# Side-chain changes in a minibinder against a Rhodomicrobium response regulator receiver

The target was a response regulator receiver from Rhodomicrobium.

Target sequence: MVEQRALAGARVLIVEDDALSAHVAQEMLAELGCSVTGVAASVDQALHEINNEKQLDCVMLDVRLGRELSSDIATYLLQQNLPFIICSGYDIKLPGMNIPVVDKPYTVAALAQALSLAMTQKAL

Starting minibinder sequence: MLRNFIRLLEMVAALTERDDRLFYFYLAEAAYEIVIQEELTEEERREFEEAKAIYEEFKEEFQ

Computed backbone of the complex, before any changes:
């Protein structure tokens, strides 16, 4: 039997402007054995933290941060080939996309699956 | 990157809220810029040209 430890010790940045949602995400990541590198509530803060964290394994990216879209963050992550998942409030699933999307509200199991998928497809 | 480009455009087509559609459109635009630098097979080039036509329609929509 092969035990999967893909998430243990993974360093994850949370990009979320809602404090309650960010707190829930932090607890779920802790349950999965991940390390939260930070919580960024704006595009500028997120880009700054991404550039300052040299051991970042994955980003949990909310589509909206207050009144702004997080698209500049997503395009930067794509250009840097840094794994990320998209956290959304809509329930649309497109099989075969290398960038996982989790629908809010999500479960720990759904989060684990999305993070594992994103990090195993790092070398696009 | 071609698969991501195609799937991101499918997200734009499937969504109704403008901001959500714009998010995936900008991500598709970033994927497009990567794909144009890749060597594509004949079949991939055909798929790319079909996707590019759709991308250009969205690009005009969002101007």
């Amino acid at each position: 039997m092969v035990e999967q430890r893909a998430l243990a010790g993974a360093r994850v940045l949370i990009v979320e402007d809602d404090a309650l949602s960010a707190h829930v995400a932090q607890e779920m990541l802790a349950e999965l054995g991940c390390s939260v590198t930070g919580v960024a509530a704006s595009v500028d803060q997120a880009l700054h933290e991404i550039n300052n964290e040299k051991q970042l394994d994955c980003v949990m990216l909310d589509v909206r941060l207050g009144r702004e879209l997080s698209s500049d963050i997503a395009t930067y992550l794509l250009q840097q080939n840094l794994p990320f998942i998209i956290c959304s409030g809509y329930d649309i699933k497109l099989p075969g996309m290398n960038i996982p999307v989790v629908d809010k509200p999500y479960t720990v199991a759904a989060l684990a699956q999305a993070l594992s998928l994103a990090m195993t497809q790092k070398a696009l | 990157m071609l698969r991501n480009f195609i799937r991101l455009l499918e997200m734009v087509a499937a969504l109704t809220e403008r901001d959500d559609r714009l998010f995936y459109f900008y991500l598709a635009e970033a994927a497009y810029e990567i794909v144009i630098q890749e060597e594509l097979t004949e079949e991939e080039r055909r798929e790319f040209e079909e996707a590019k036509a759709i991308y250009e329609e969205f690009k005009e929509e969002f101007q």

All structures and effects on binding described here were computed, and none was checked by experiment.

## 1. Glu10Asp

The binder mutation Glu10Asp was predicted to diminish binding greatly relative to the starting design, which remained the baseline. Glu10, in the first helix, had only grazed target Leu94, yet the mutant could not be placed reliably on the target. Aspartate keeps the charge and is just one methylene shorter, and the marginal original contact did not explain so large an effect.

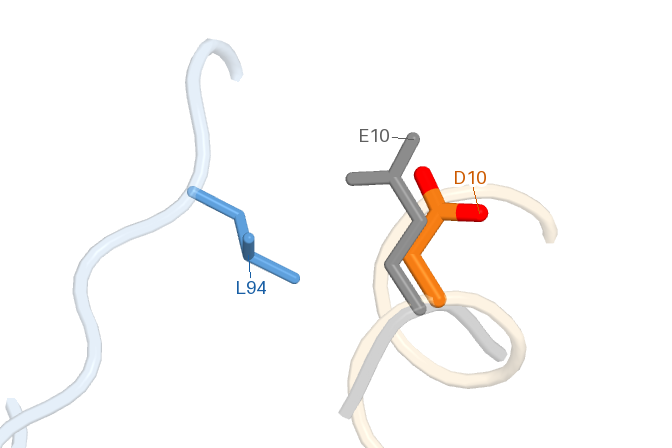
Glu10Asp beside target Leu94, with the old side chain in gray, the new one in orange and the target residue in blue. Only one of the repeated predictions is pictured each time, with dashes for its possible hydrogen bonds; the description keeps to bonds found in a majority of the models.

## 2. Arg7Leu

Arg7Leu was strongly disfavored by the calculation and was not retained. In the first helix, Arg7 had hydrogen-bonded to the backbone of target Pro95 and rested against target Met97, whereas the mutant had no dependable binding mode. A leucine side chain cannot donate a hydrogen bond, so the binder may have lost an anchor that it needed in this sequence context.

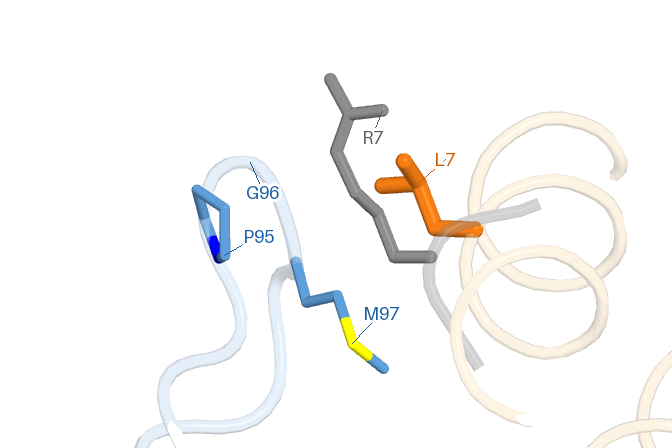
Arg7Leu with target Pro95, Gly96 and Met97.

## 3. Asp19Gly

With Asp19Gly the modelled interaction became weaker, and the baseline was unchanged. Asp19, early in the second helix, had lain against target loop residue Leu69; the mutant's position on the target was uncertain. Glycine removes the acidic side chain and tends to loosen helices, and either effect could have contributed.

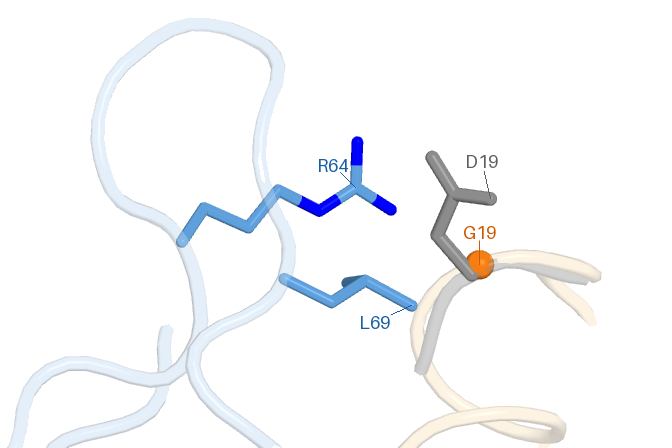
Asp19Gly near target Arg64 and Leu69.

## 4. Leu27Met

Leu27Met was predicted to be highly deleterious and was discarded. From the middle of the second helix, Leu27 had contacted Ala74, Thr75 and Leu78 on a target helix. No trustworthy complex emerged for the mutant. Methionine is also hydrophobic, but longer and more flexible, which suggested that this site depended on leucine's compact, branched shape.

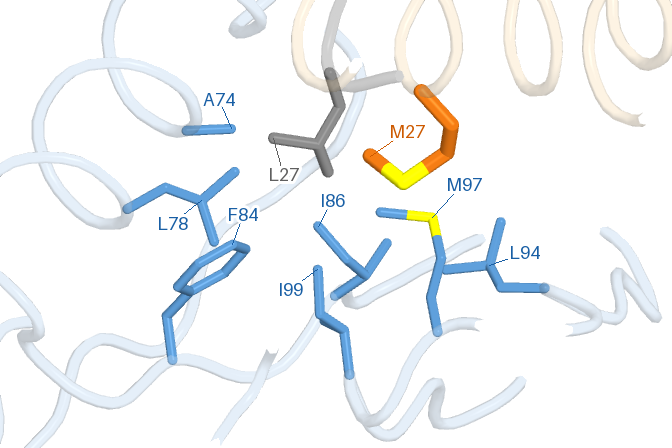
Leu27Met among target residues including Ala74, Leu78, Phe84 and Ile86.

## 5. Tyr26Phe

The calculation heavily disfavored Tyr26Phe, so the starting design was kept. Tyr26, in the second helix, had leaned on target Ser71, and the mutant lacked a well-defined placement. Only the hydroxyl group was removed. A polar tip may therefore have suited this position, although no hydrogen bond from the tyrosine to the target had been modelled.

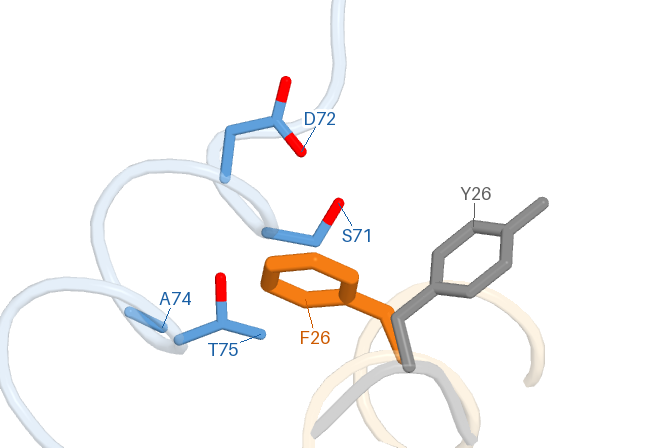
Tyr26Phe, overlaid on the baseline pose, with target Ser71, Asp72, Ala74 and Thr75.

## 6. Leu8Gln

Leu8Gln made the modelled interaction much weaker and was rejected. Leu8, in the first helix, had made only glancing contact with target Met97, too little to explain why the mutant could not be positioned with confidence. One possibility was that polar glutamine disturbed hydrophobic packing within the binder itself.

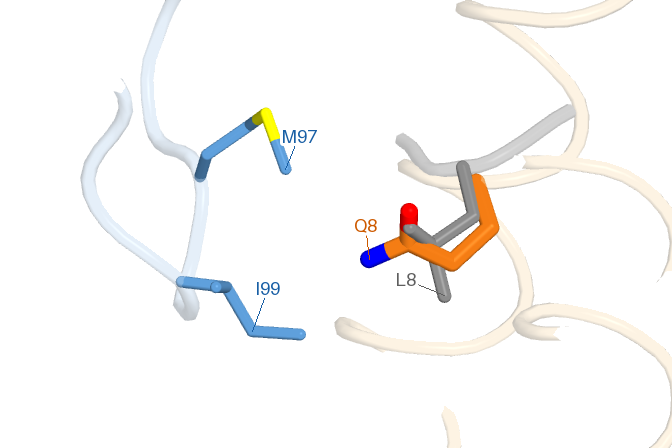
Leu8Gln next to target Met97 and Ile99.

## 7. Tyr26Glu and Ile34Met

Together, Tyr26Glu and Ile34Met were predicted to boost binding, and this double mutant of the second helix became the baseline. Glu26 preserved the contact with target Ser71 and added a hydrogen bond to it. Met34 touched target Leu78, as isoleucine had, and also reached target Gln79. Elsewhere, binder Leu22 came into contact with target Leu69.

A carboxylate is a good partner for a serine hydroxyl, and methionine extends farther than isoleucine. Either could have helped, but neither mutation was examined alone.

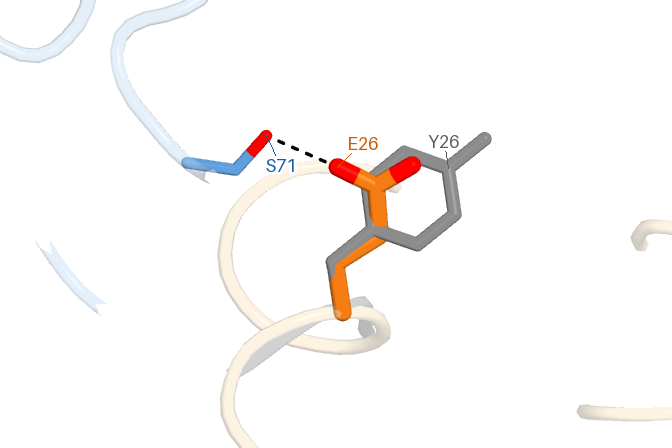
Tyr26Glu beside target Ser71.

## 8. Phe23Met

Predicted binding fell sharply with Phe23Met, and the double mutant remained the baseline. Phe23, in the second helix, had nestled among target Val63, Ser70, Ser71, Ala74 and Ile86. The mutant gave no reliable bound arrangement, probably because a thin, flexible chain could not fill this largely nonpolar site as a broad aromatic ring did.

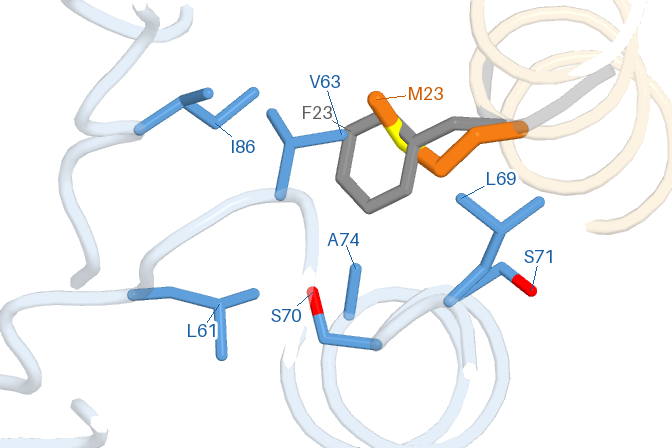
Phe23Met, overlaid on the baseline pose, with target residues including Val63, Ser70, Ser71, Ala74 and Ile86.

## 9. Asp19Tyr and Ala30Lys

The combination of Asp19Tyr and Ala30Lys was predicted to be severely deleterious and was dropped. In the current baseline, Asp19 formed a salt bridge with target Arg64 and touched target Leu69, while Ala30, farther along the second helix, sat against target Thr75. The mutant's binding mode was unresolved. Tyrosine removed the charge needed for the salt bridge, and lysine may have crowded a site suited to alanine, but their effects could not be separated.

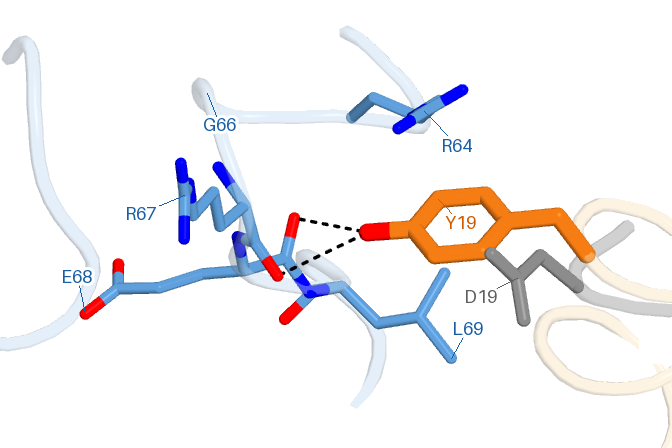
Asp19Tyr with target Arg64, Gly66, Arg67, Glu68 and Leu69.

## 10. Leu27Phe

Leu27Phe greatly weakened the modelled interaction, leaving the baseline as it was. Leucine had still fitted against target Ala74, Thr75 and Leu78, but no credible placement was found with phenylalanine. The rigid ring may have been too bulky. As with methionine, hydrophobic character alone appeared insufficient.

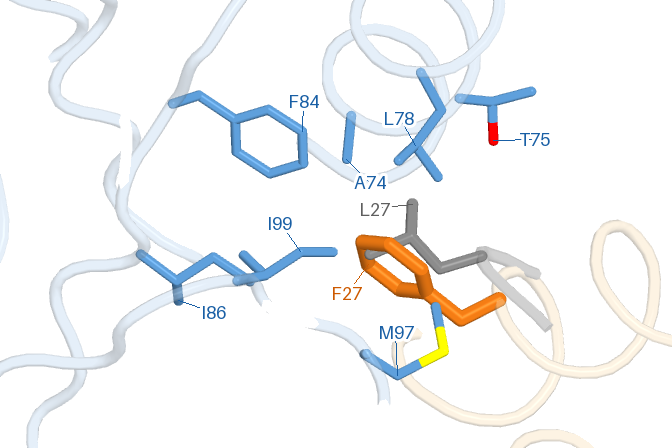
Leu27Phe among target residues including Ala74, Thr75, Leu78 and Phe84.

## 11. Leu27Pro

Leu27Pro was strongly disfavored by the calculation and was set aside. The mutation removed the leucine that met target Ala74, Thr75 and Leu78, and the resulting complex was too uncertain to interpret. Proline lacks the backbone amide hydrogen used in helical hydrogen bonding, so it may also have distorted the helix that carried much of the interface.

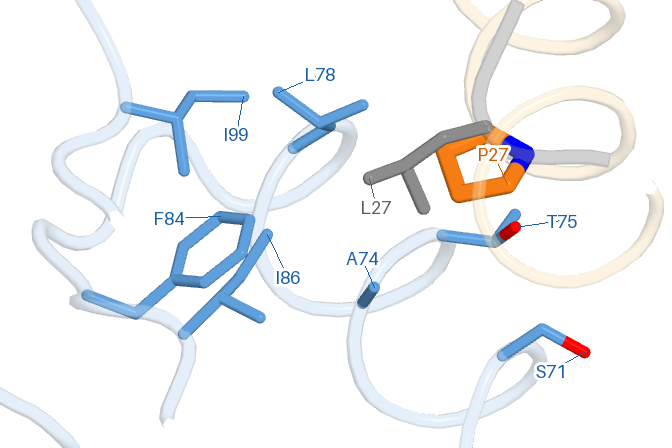
Leu27Pro with target residues including Ser71, Ala74, Thr75 and Leu78.

## 12. Arg7Phe

Arg7Phe was predicted to diminish binding substantially and was not adopted. In this baseline, Arg7 hydrogen-bonded to the backbone of target Gly96 and lay against target Met97. Phe7 merely brushed target Leu94, Ile99 and Val101. Binder Asn4 gained contact with target Ile99, while binder Asp19 lost its packing against target Arg64. The ring apparently gave up a hydrogen bond without fitting closely enough to compensate.

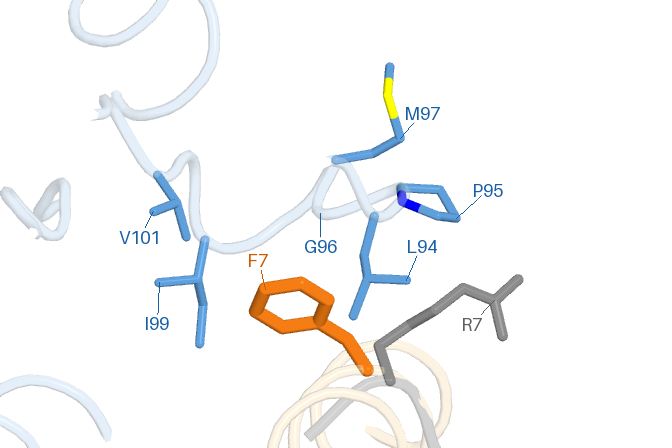
Arg7Phe with target Leu94, Pro95, Gly96, Met97, Ile99 and Val101.

## 13. Asn4Gln

The modelled interaction grew stronger with Asn4Gln, which joined Glu26 and Met34 in the baseline. Near the start of the first helix, Asn4 had hydrogen-bonded to target Asn98 and touched target Leu124. Gln4 instead rested on target Ile99. Its extra methylene may have allowed better packing while preserving a polar amide, evidently at no net cost from the lost hydrogen bond.

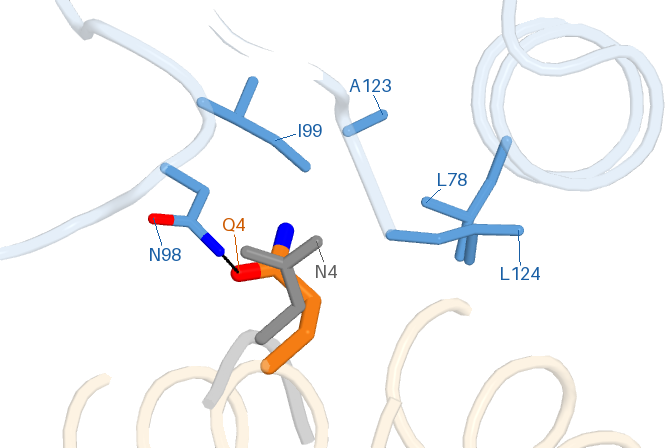
Asn4Gln near target Leu78, Asn98, Ile99, Ala123 and Leu124.

## 14. Gln4Asn and Asp19Glu

Pairing Gln4Asn with Asp19Glu was predicted to be deleterious, so Gln4 and Asp19 stayed. The restored Asn4 recovered its hydrogen bond to target Asn98 but lost contact with target Ile99. Glu19 maintained the salt bridge to target Arg64, without aspartate's packing against that residue and target Leu69. Reversing the preceding gain probably contributed, which left the separate effect of glutamate unknown.

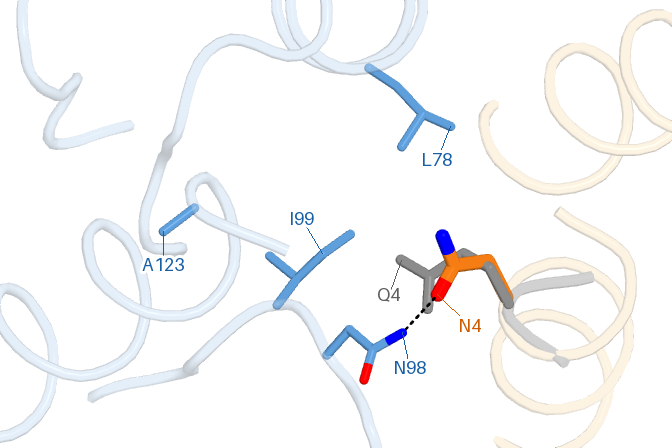
Gln4Asn near target Leu78, Asn98, Ile99 and Ala123.

## 15. Met11Leu

Met11Leu caused a large drop in predicted binding and was rejected. Met11, in the first helix, had contacted target Leu94 and Met97. Leu11 retained both and added target Ile92, so the contacts did not account for the outcome. Flexible, unbranched methionine may simply have conformed better to this hydrophobic loop.

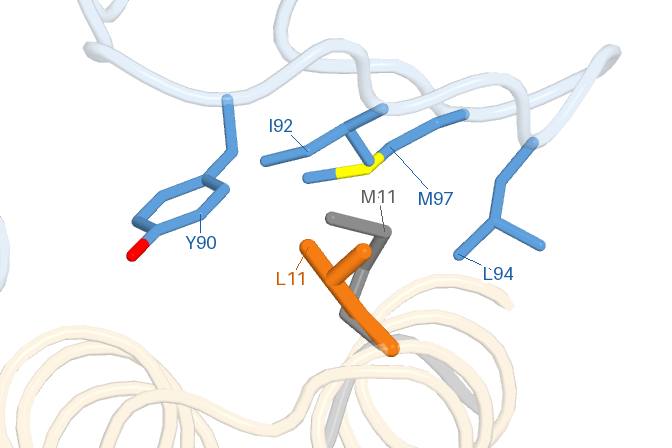
Met11Leu with target Tyr90, Ile92, Leu94 and Met97.

## 16. Asp19Lys

The calculation strongly disfavored Asp19Lys, and the baseline stood. Aspartate had paired with target Arg64 and lain against target Leu69, whereas the lysine mutant had no secure placement. Reversing the charge probably replaced attraction to the arginine with repulsion. A preference for a short acidic side chain was consistent with all the mutants at this position.

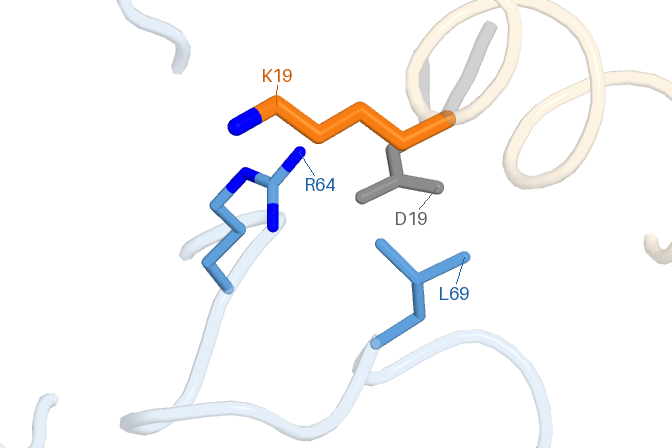
Asp19Lys, overlaid on the baseline pose, beside target Arg64 and Leu69.

## 17. Arg7Trp

With Arg7Trp the modelled interaction became far weaker, and the mutation was not kept. Arg7 had hydrogen-bonded to the backbone of target Pro95 and touched target Gly96; Trp7 instead lay against target Met97, Ile99 and Val101. Binder Ala14 gained contact with target Leu94 and binder Asp20 formed a salt bridge with target Arg64, but binder Met11 lost contact with target Met97. The large indole may have displaced packing that mattered more than the contacts gained.

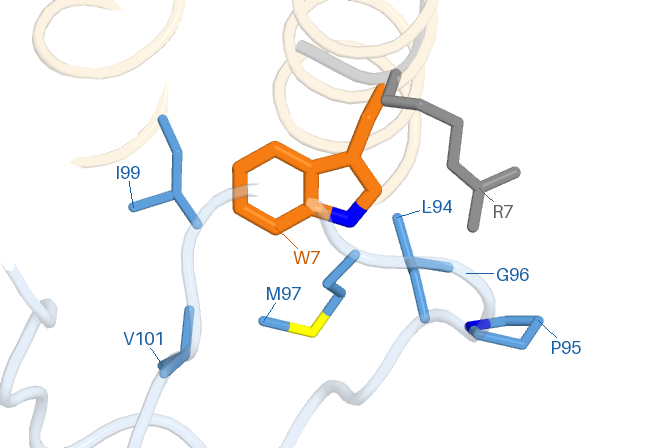
Arg7Trp with target Leu94, Pro95, Gly96, Met97, Ile99 and Val101.

## 18. Arg7Leu

Introduced into the baseline carrying Gln4, Glu26 and Met34, Arg7Leu was predicted to be beneficial and was retained. Leu7 gave up arginine's hydrogen bond to target Pro95, kept the contact with target Gly96 and added target Leu94 and Met97. Binder Gln4 gained hydrogen bonds to the backbone of target Gly96 and Asn98, and binder Met11 reached target Tyr90.

The same mutation had been strongly disfavored in the starting design. Plausibly, Gln4 could now take over the anchoring of the loop backbone, freeing position 7 for hydrophobic packing. The two backgrounds also differed at positions 26 and 34, however, so this role for glutamine remained an inference.

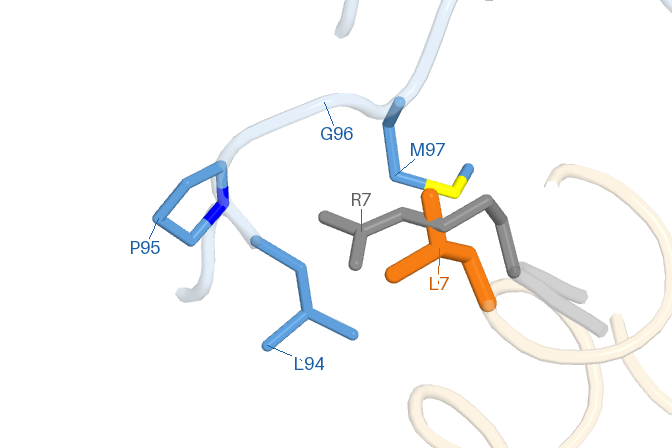
Arg7Leu with target Leu94, Pro95, Gly96 and Met97.

## The final design and the target's preferences

The best design combined Asn4Gln, Arg7Leu, Tyr26Glu and Ile34Met. It was predicted to bind far better than the starting design, and its interface was modelled with confidence.

Final sequence: MLRQFILLLEMVAALTERDDRLFYFELAEAAYEMVIQEELTEEERREFEEAKAIYEEFKEEFQ

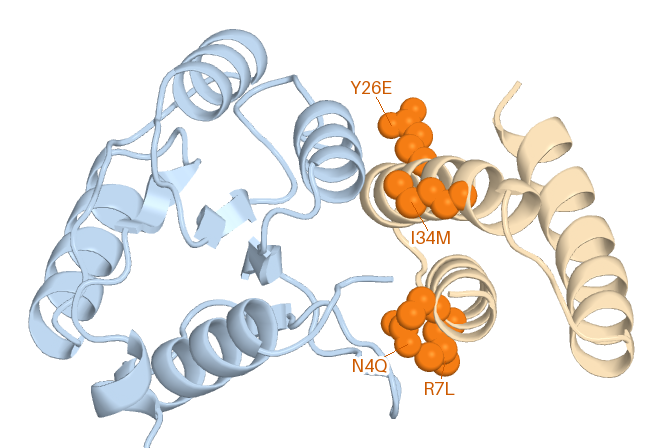
The whole final complex, with the target in pale blue, the binder in pale orange and the side chains that differ from the start as orange spheres.

On the binder's second helix, the predictions favored closely fitted hydrophobic residues: an aromatic ring at position 23, among target Leu61, Val63, Ala74 and Ile86, and leucine at 27, against target Ala74. Beside these they favored a short acid at 19, paired with target Arg64. A hydrogen-bonding glutamate at 26 for target Ser71 and a long methionine at 34 for target Leu78 and Gln79 were favored as a pair, even though Glu26 lay near the like charge of target Asp72. Binder Leu15, Asp20 and Tyr24 all met target Tyr90, the last through a hydrogen bond, but were never varied.

On the first helix, which faced the target loop spanning Tyr90 to Ile99, the predictions favored glutamine at 4 to bond with the backbone and flexible methionine at 11 to cover nonpolar side chains. Leucine at 7 was favored only in the background that already held Gln4, Glu26 and Met34.

The calculations argued against aromatic rings at binder position 7, leucine at 11, loss or reversal of the charge at 19, methionine at 23, phenylalanine at 26, and methionine, phenylalanine or proline at 27. They also favored keeping Leu8 and Glu10, despite their slight contact with the target. Overall, predicted binding appeared to depend more on side-chain shape and sequence context than on added bulk or extra contacts.